Q: The target is an antibiotic biosynthesis monooxygenase from Enterobacterales: MTHPHGMLFVATNVAAEDEADFNQWYDHEHVAERVAIDGFLSGTRYQALDAERKYLGLYETRSLETFTSADYYAAFTRQTPWSVKNLERMITPVHRVCAITQQHGQGSGSHLAVLTL

The starting binder is a nanobody, numbered sequentially along its chain: QVQLQESGGGLVQAGGSLRLSCAASGSTISTYDLGWYRQAPGKEREFVAAIETDGSTTYADSVKGRFTISRDNAKNTVYLQMNSLKPEDTAVYYCAVLRIPMGTVKYWGQGTQVTVSS

Modelled complex:
Amino acid sequence: MTHPHGMLFVATNVAAEDEADFNQWYDHEHVAERVAIDGFLSGTRYQALDAERKYLGLYETRSLETFTSADYYAAFTRQTPWSVKNLERMITPVHRVCAITQQHGQGSGSHLAVLTL
Amino acid sequence: QVQLQESGGGLVQAGGSLRLSCAASGSTISTYDLGWYRQAPGKEREFVAAIETDGSTTYADSVKGRFTISRDNAKNTVYLQMNSLKPEDTAVYYCAVLRIPMGTVKYWGQGTQVTVSS
């Protein structure tokens, strides 16, 4: 029996004056740090064309249990000063932990539509 | 703003037990996920246990079966029951408010020393 993969959905706004450093941090350090945690498989960022929150991060994991694993919790104390600064800049962030129960097709495009049913 | 204060540390013989308490002030803990970390001299701070708002718990392998984390939302307090203590459990113990989906600690406590003598 295989378990469904997990996904972490993170959406946030950031003040305009902080965007440049926030994006440098997220693109060049933070995604890689998360994907290095045992159980994280990938991480992808999106910038909104039409959404309440301008920035979205999606991480795929081996299962939902990744998010309650000791390896995950151990990583909480390994943040750089750059991460401390930028995590505090998030405005009204939304986090969702999900199981991927269905997946159809392969590949990826340049655009993402997110629908809540 | 949440302030966290640990208590219950001390000197104990190997095989003994201690119960740590962490009292929160400034806000209720009922909506927070909580954890215990520890730091031995000259070592990095390491994960010990976590408890989520729904009561689900997770333990480091080194303490599983010996330590129990619990919470009392009415008293705004998180606990760590430590049984079968070993000299390698000697450390300063910190409670923490966790931001689990963000993978970070939001607030740290002041720490309480636990010393396990052989």

How does it sit?

A: Every structure and binding outcome here is computed, not measured. The binder covers a mostly helical patch. Its framework residues Y37, F47 and W108 meet target A70, Y73, A74 and T77, while CDR2 also rests against Y73. CDR3 covers target Y72 and F76 and reaches R34 and H95. Each step edits the best binder so far, the template.

Q: Step one is E52R/L98G/I100L/G103S. E52 grazes target T68, L98 and I100 cover target Y73 and F76, and G103's backbone hydrogen-bonds to target R34 and Y72. True or false: the variant no longer binds as well as the template.

A: False; it is predicted to bind about as well, and the template stays. G98 loses contact, and positions 100 and 103 lose their bonds to target Y72. R52 hydrogen-bonds to target Y73, which may compensate.

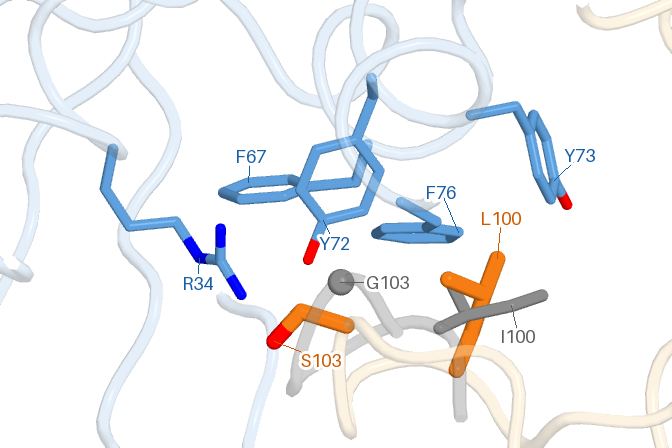
I100L/G103S, with old side chains gray and new ones orange, beside target R34, Y72, Y73 and F76 in blue. Dashes in these pictures mark polar contacts in a single prediction; the text follows the consensus of the predictions, so the two can differ.

Q: In A50S/Y59F/L98V/P101H, A50 and L98 touch target Y73, Y59 skims target A70, and P101 meets target Y72 and H95. Is this favourable or unfavourable?

A: Strongly unfavourable, by prediction. H101 reaches target V97, but V98 leaves target Y73 and two backbone bonds to target Y72 disappear, suggesting a looser hold on both tyrosines.

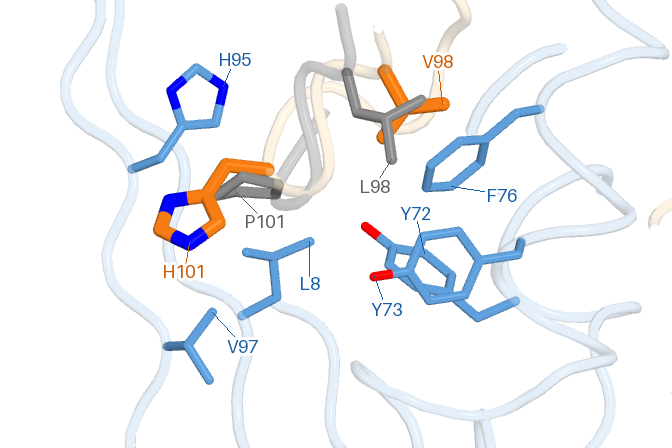
P101H/L98V near target Y72, Y73, F76, H95 and V97.

Q: A50G/I100L changes two residues lying against target Y73. Does it reduce affinity?

A: Yes, predicted affinity decreases. L100 keeps its aromatic neighbours but loses the backbone bond to target Y72. G50 hardly reaches target Y73, so alanine's methyl may fill useful space.

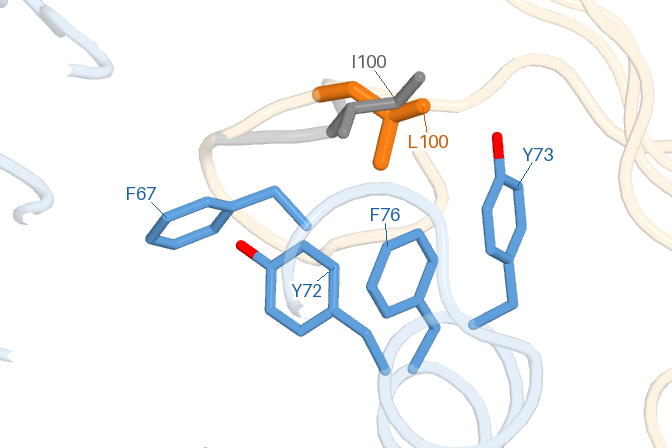
I100L among target F67, Y72, Y73 and F76.

Q: In S56G/P101G, S56 has no stable contact, while P101 bonds to target Y72 and leans on target H95. Which binds more tightly, variant or template?

A: The variant is predicted to, and becomes the template. G56 stays clear and G101 makes only glancing contacts, but binder E44 gains a salt bridge to target R78, and binder E52 settles against target T68. Glycine's flexibility may permit this shift, though neither edit is tested alone.

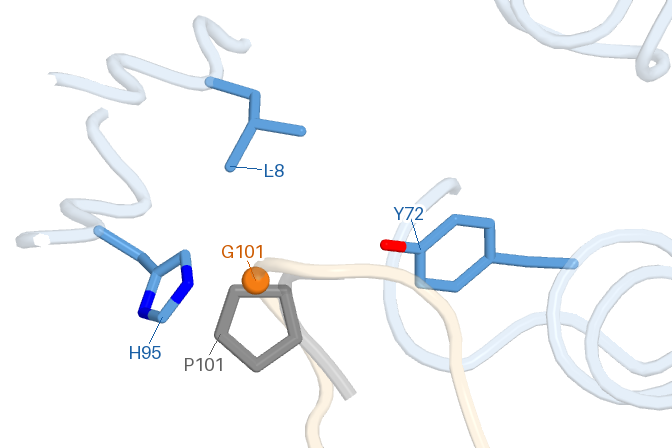
P101G beside target L8, Y72 and H95.

Q: With A50 on target Y73, and I100 on target Y73 and F76, does A50I/I100V improve recognition?

A: No, modelled recognition worsens sharply. Both positions keep their partners, yet binder E52, L98 and M102 lose packing against target T68, Y73 and L87, respectively. Bulkier I50 may push the surfaces apart.

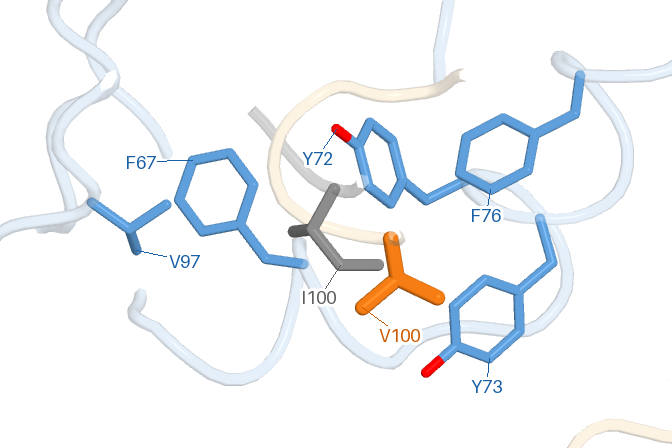
I100V near target Y72, Y73 and F76.

Q: T58 hydrogen-bonds to the backbone of target T68, and V105 touches target F76. True or false: T58G/V105F binds less well than the template.

A: True; predicted binding is far weaker, with no reliable placement from which to read contacts. Glycine removes a hydrogen-bonding hydroxyl, and phenylalanine may crowd target F76; either could matter.

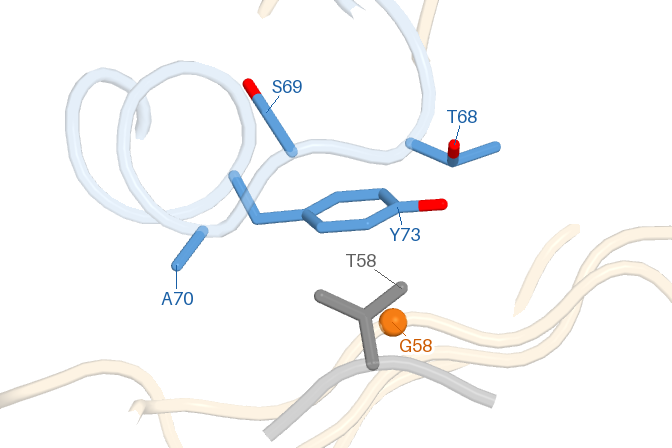
T58G beside target T68, S69, A70 and Y73.

Q: T58I/Y59L replaces that same threonine, plus Y59, which brushes target A70. Favourable or unfavourable?

A: Unfavourable in the model. I58 lies against target T68 and Y73 without the hydrogen bond, L59 makes no lasting contact, and binder E44's salt bridge goes. Nonpolar packing may be a poor substitute for threonine's hydroxyl.

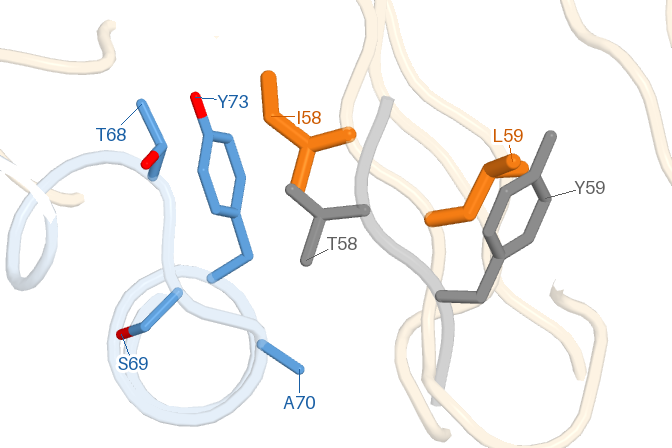
T58I/Y59L near target T68, A70 and Y73.

Q: M102 and G103 both bond to target R34 through their backbones, and M102 touches target L87 and H95. Does M102Y/G103K reduce affinity?

A: Yes, computed affinity falls steeply. Y102 hydrogen-bonds to target H30 and Y72, and K103 lies across target Y72, Y73 and F76. However, both bonds to target R34 vanish, so the larger side chains may displace the loop.

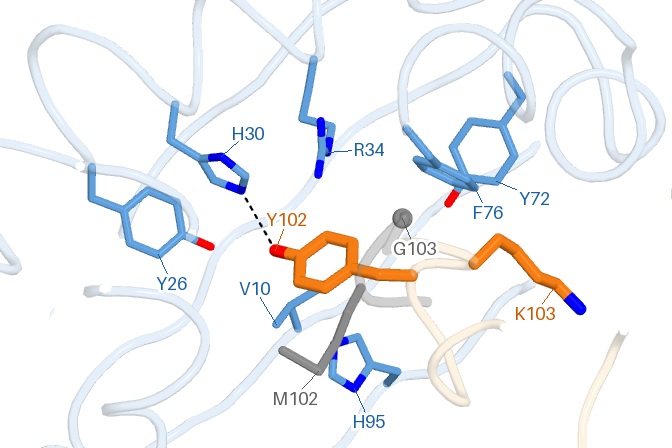
M102Y/G103K among target H30, R34, Y72 and F76.

Q: In A50G/Y59H/L98R/T104N, A50 and L98 contact target Y73, Y59 grazes target A70, and T104 meets target Q79. Does variant or template bind more tightly?

A: The template, by a wide predicted margin. The variant finds no convincing binding position. Burying arginine's charge at 98 could be costly, but the other edits cloud the cause.

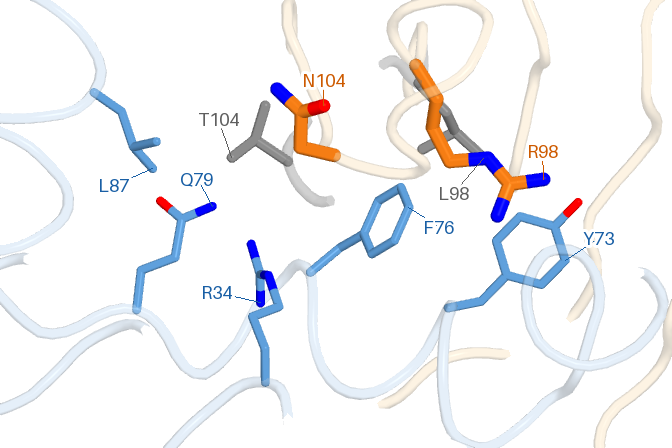
T104N/L98R, laid onto the template's pose, near target Y73, F76 and Q79.

Q: D33 hydrogen-bonds to target Y73, and T104 rests on target Q79. Does D33E/T104H improve recognition?

A: No, it is expected to worsen. H104 adds contact with target L87, but E33 loses the hydrogen bond and binder E44 its salt bridge. Glutamate may be too long to reproduce aspartate's geometry.

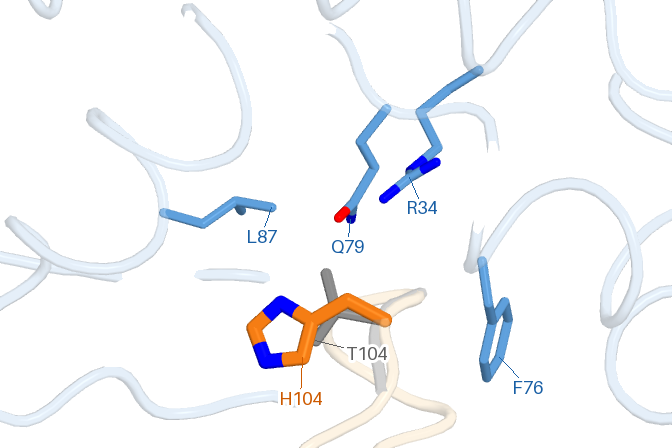
T104H beside target Q79 and L87.

Q: E52 touches target T68, L98 and V105 touch target F76, and G101 skims target H95. True or false: E52D/L98I/G101Q/V105Y weakens binding.

A: True, according to the prediction. I98 keeps its contacts and Q101 meets target H95 and V97, but D52 and Y105 scarcely engage, and binder E44's salt bridge breaks. Those losses plausibly outweigh the gains.

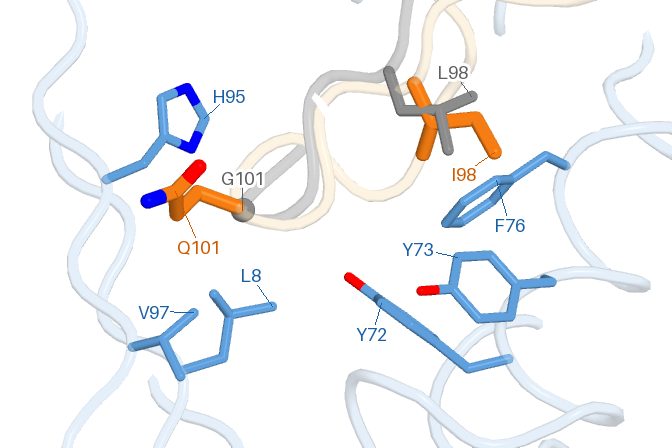
G101Q/L98I near target Y73, F76, H95 and V97.

Q: L98 covers target Y73 and F76, while G101 brushes target Y72 and H95. Is L98K/G101S favourable or unfavourable?

A: Very unfavourable, as computed, and no dependable complex emerges. As with arginine, a charge at 98 may suit this aromatic surface poorly, though serine's part is unknown.

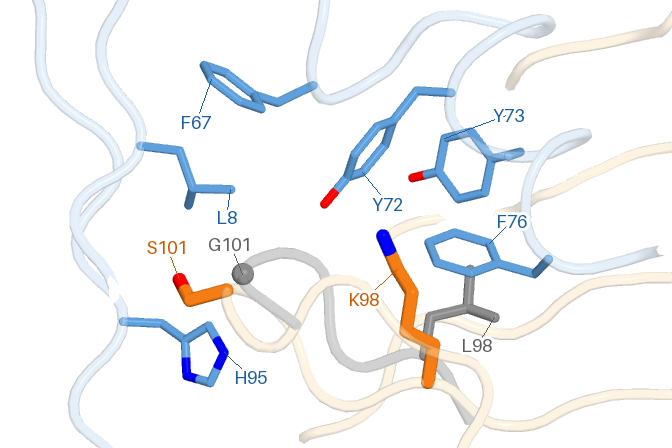
G101S/L98K with target Y72, Y73, F76 and H95.

Q: E52 rests against target T68, and R99 grazes target F76. Does E52T/R99N reduce affinity?

A: No, predicted affinity increases, and this becomes the template. T52 and N99 touch the target only lightly, and binder M102 trades target L87 for M90. The contacts do not explain the gain; shedding two charges might lower the cost of displacing water.

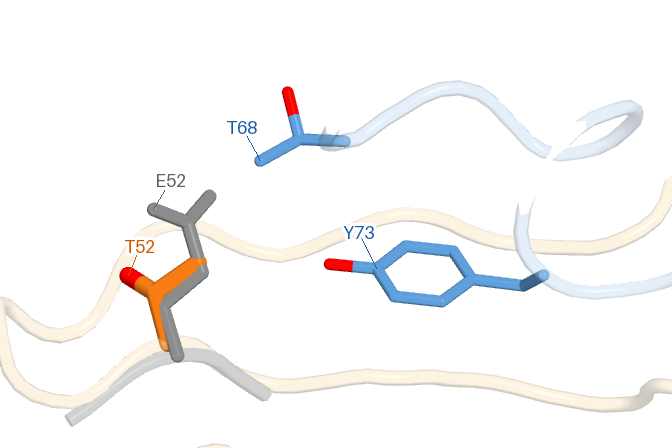
E52T beside target T68 and Y73.

Q: In A50S/N99R/I100L/G103S, A50 meets target Y73, N99 skims target F76, I100 leans on it, and G103 bonds to target R34 and Q79. Which binds more tightly, variant or template?

A: The template is predicted to, by far. L100 leaves target F76, while S103 moves against target Y72 and F76 and loses the bond to target R34. S50 still touches target Y73. I100L/G103S also appears in the neutral first step, so the other edits or the changed template may be responsible.

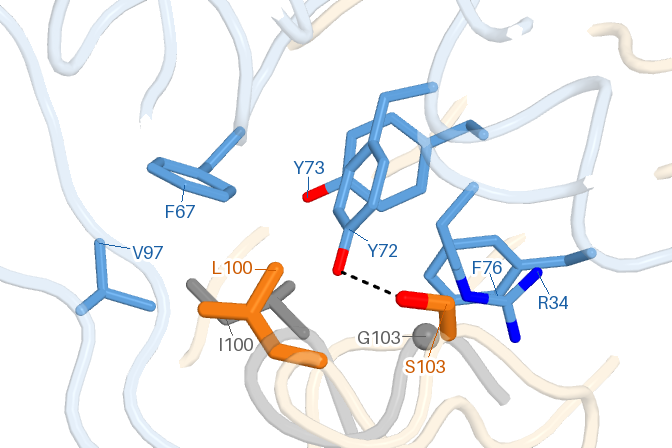
G103S/I100L among target R34, Y72 and F76.

Q: G101 lightly touches target H95, and G103 bonds to target R34 and Q79. Does G101H/G103Y improve recognition?

A: No, predicted recognition worsens. H101 bonds to target H95 and Y103 to target H30, but the loop's backbone bonds to target R34 go, and binder V105 leaves target F76. The rings may gain contacts at their neighbours' expense.

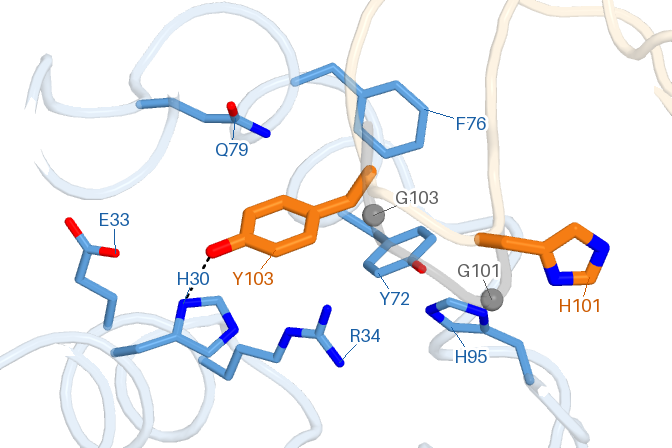
G103Y/G101H near target H30, R34, Q79 and H95.

Q: T28, Y32 and T53 lack stable contacts, and G101 grazes target L8, V10, Y72 and H95. True or false: T28S/Y32L/T53S/G101P binds less well than the template.

A: False; it is predicted to bind better and becomes the template. S28, L32 and S53 stay clear, P101 fits against target H95 and V97, and binder I100 shifts from target F76 to F67 and Y73. Proline may steady the loop, but its removal also accompanies a gain, so context or the other edits probably matter.

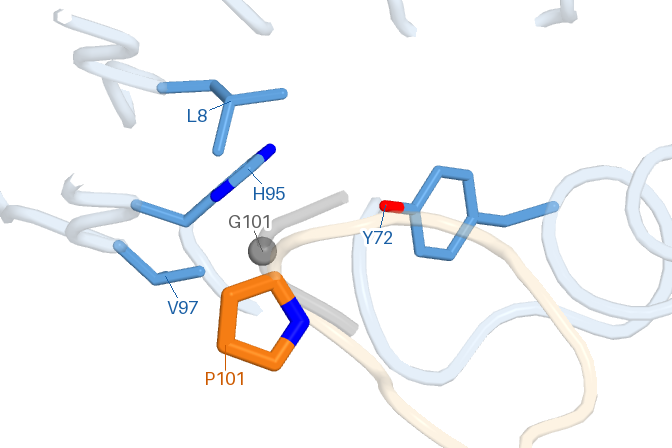
G101P beside target H95 and V97.

Q: P101 sits on target H95 and V97, and T104 skims target F76, Q79 and L87. Is P101L/T104F favourable or unfavourable?

A: Unfavourable, as modelled. F104 meets target Q79, but L101 retains only target H95, and binder I100 and V105 lose target F67 and F76, respectively. Added bulk may unseat the loop.

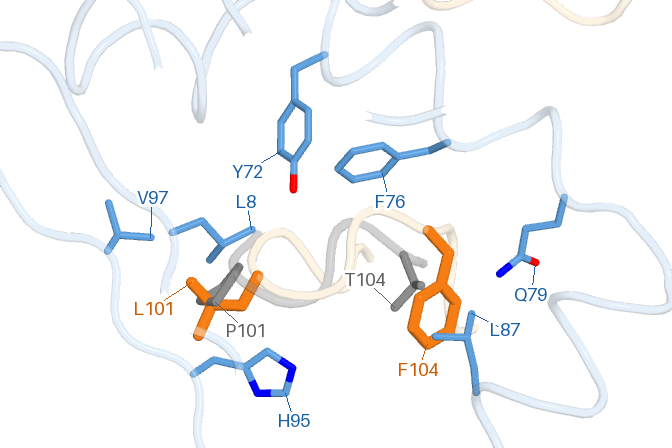
P101L/T104F near target F76, Q79, H95 and V97.

Q: Which design comes out best?

A: The one carrying T28S/Y32L/E52T/T53S/S56G/R99N, with proline restored at 101. It has a confidently modelled interface and is predicted to bind far better than the start: QVQLQESGGGLVQAGGSLRLSCAASGSSISTLDLGWYRQAPGKEREFVAAITSDGGTTYADSVKGRFTISRDNAKNTVYLQMNSLKPEDTAVYYCAVLNIPMGTVKYWGQGTQVTVSS

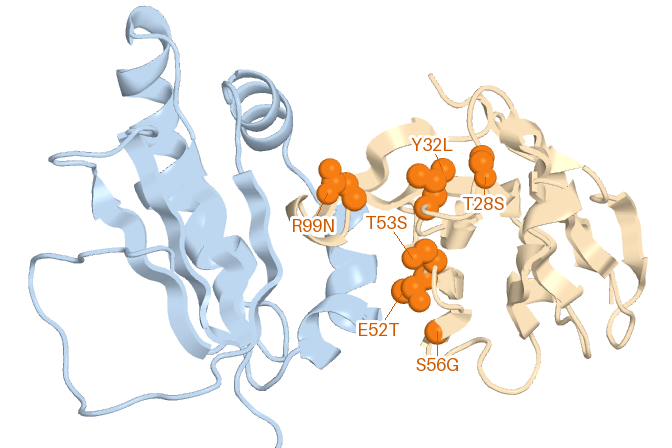
The final complex, with the target pale blue, the binder pale orange, and side chains differing from the start as orange spheres.

Q: What does this target want from a binder?

A: The predictions favour snug, mostly nonpolar cover over target Y73 and F76. Binder Y37, F47 and W108 supply aromatic packing along the helix, while L98, I100 and V105 supply aliphatic packing. Tiny A50 fits against target Y73, T58 offers a hydroxyl to the backbone of target T68, and P101 and M102 cover target H95. The CDR3 backbone bonds to target R34 and Y72.

Because the edits come in groups, single-position preferences are inferences. The predictions lean toward modest, uncharged side chains at binder 52 and 99, glycine at 103 and threonine at 104. They disfavour replacing A50 or T58, placing a positive charge at 98, and adding bulk from 102 to 105, even when it brings new contacts.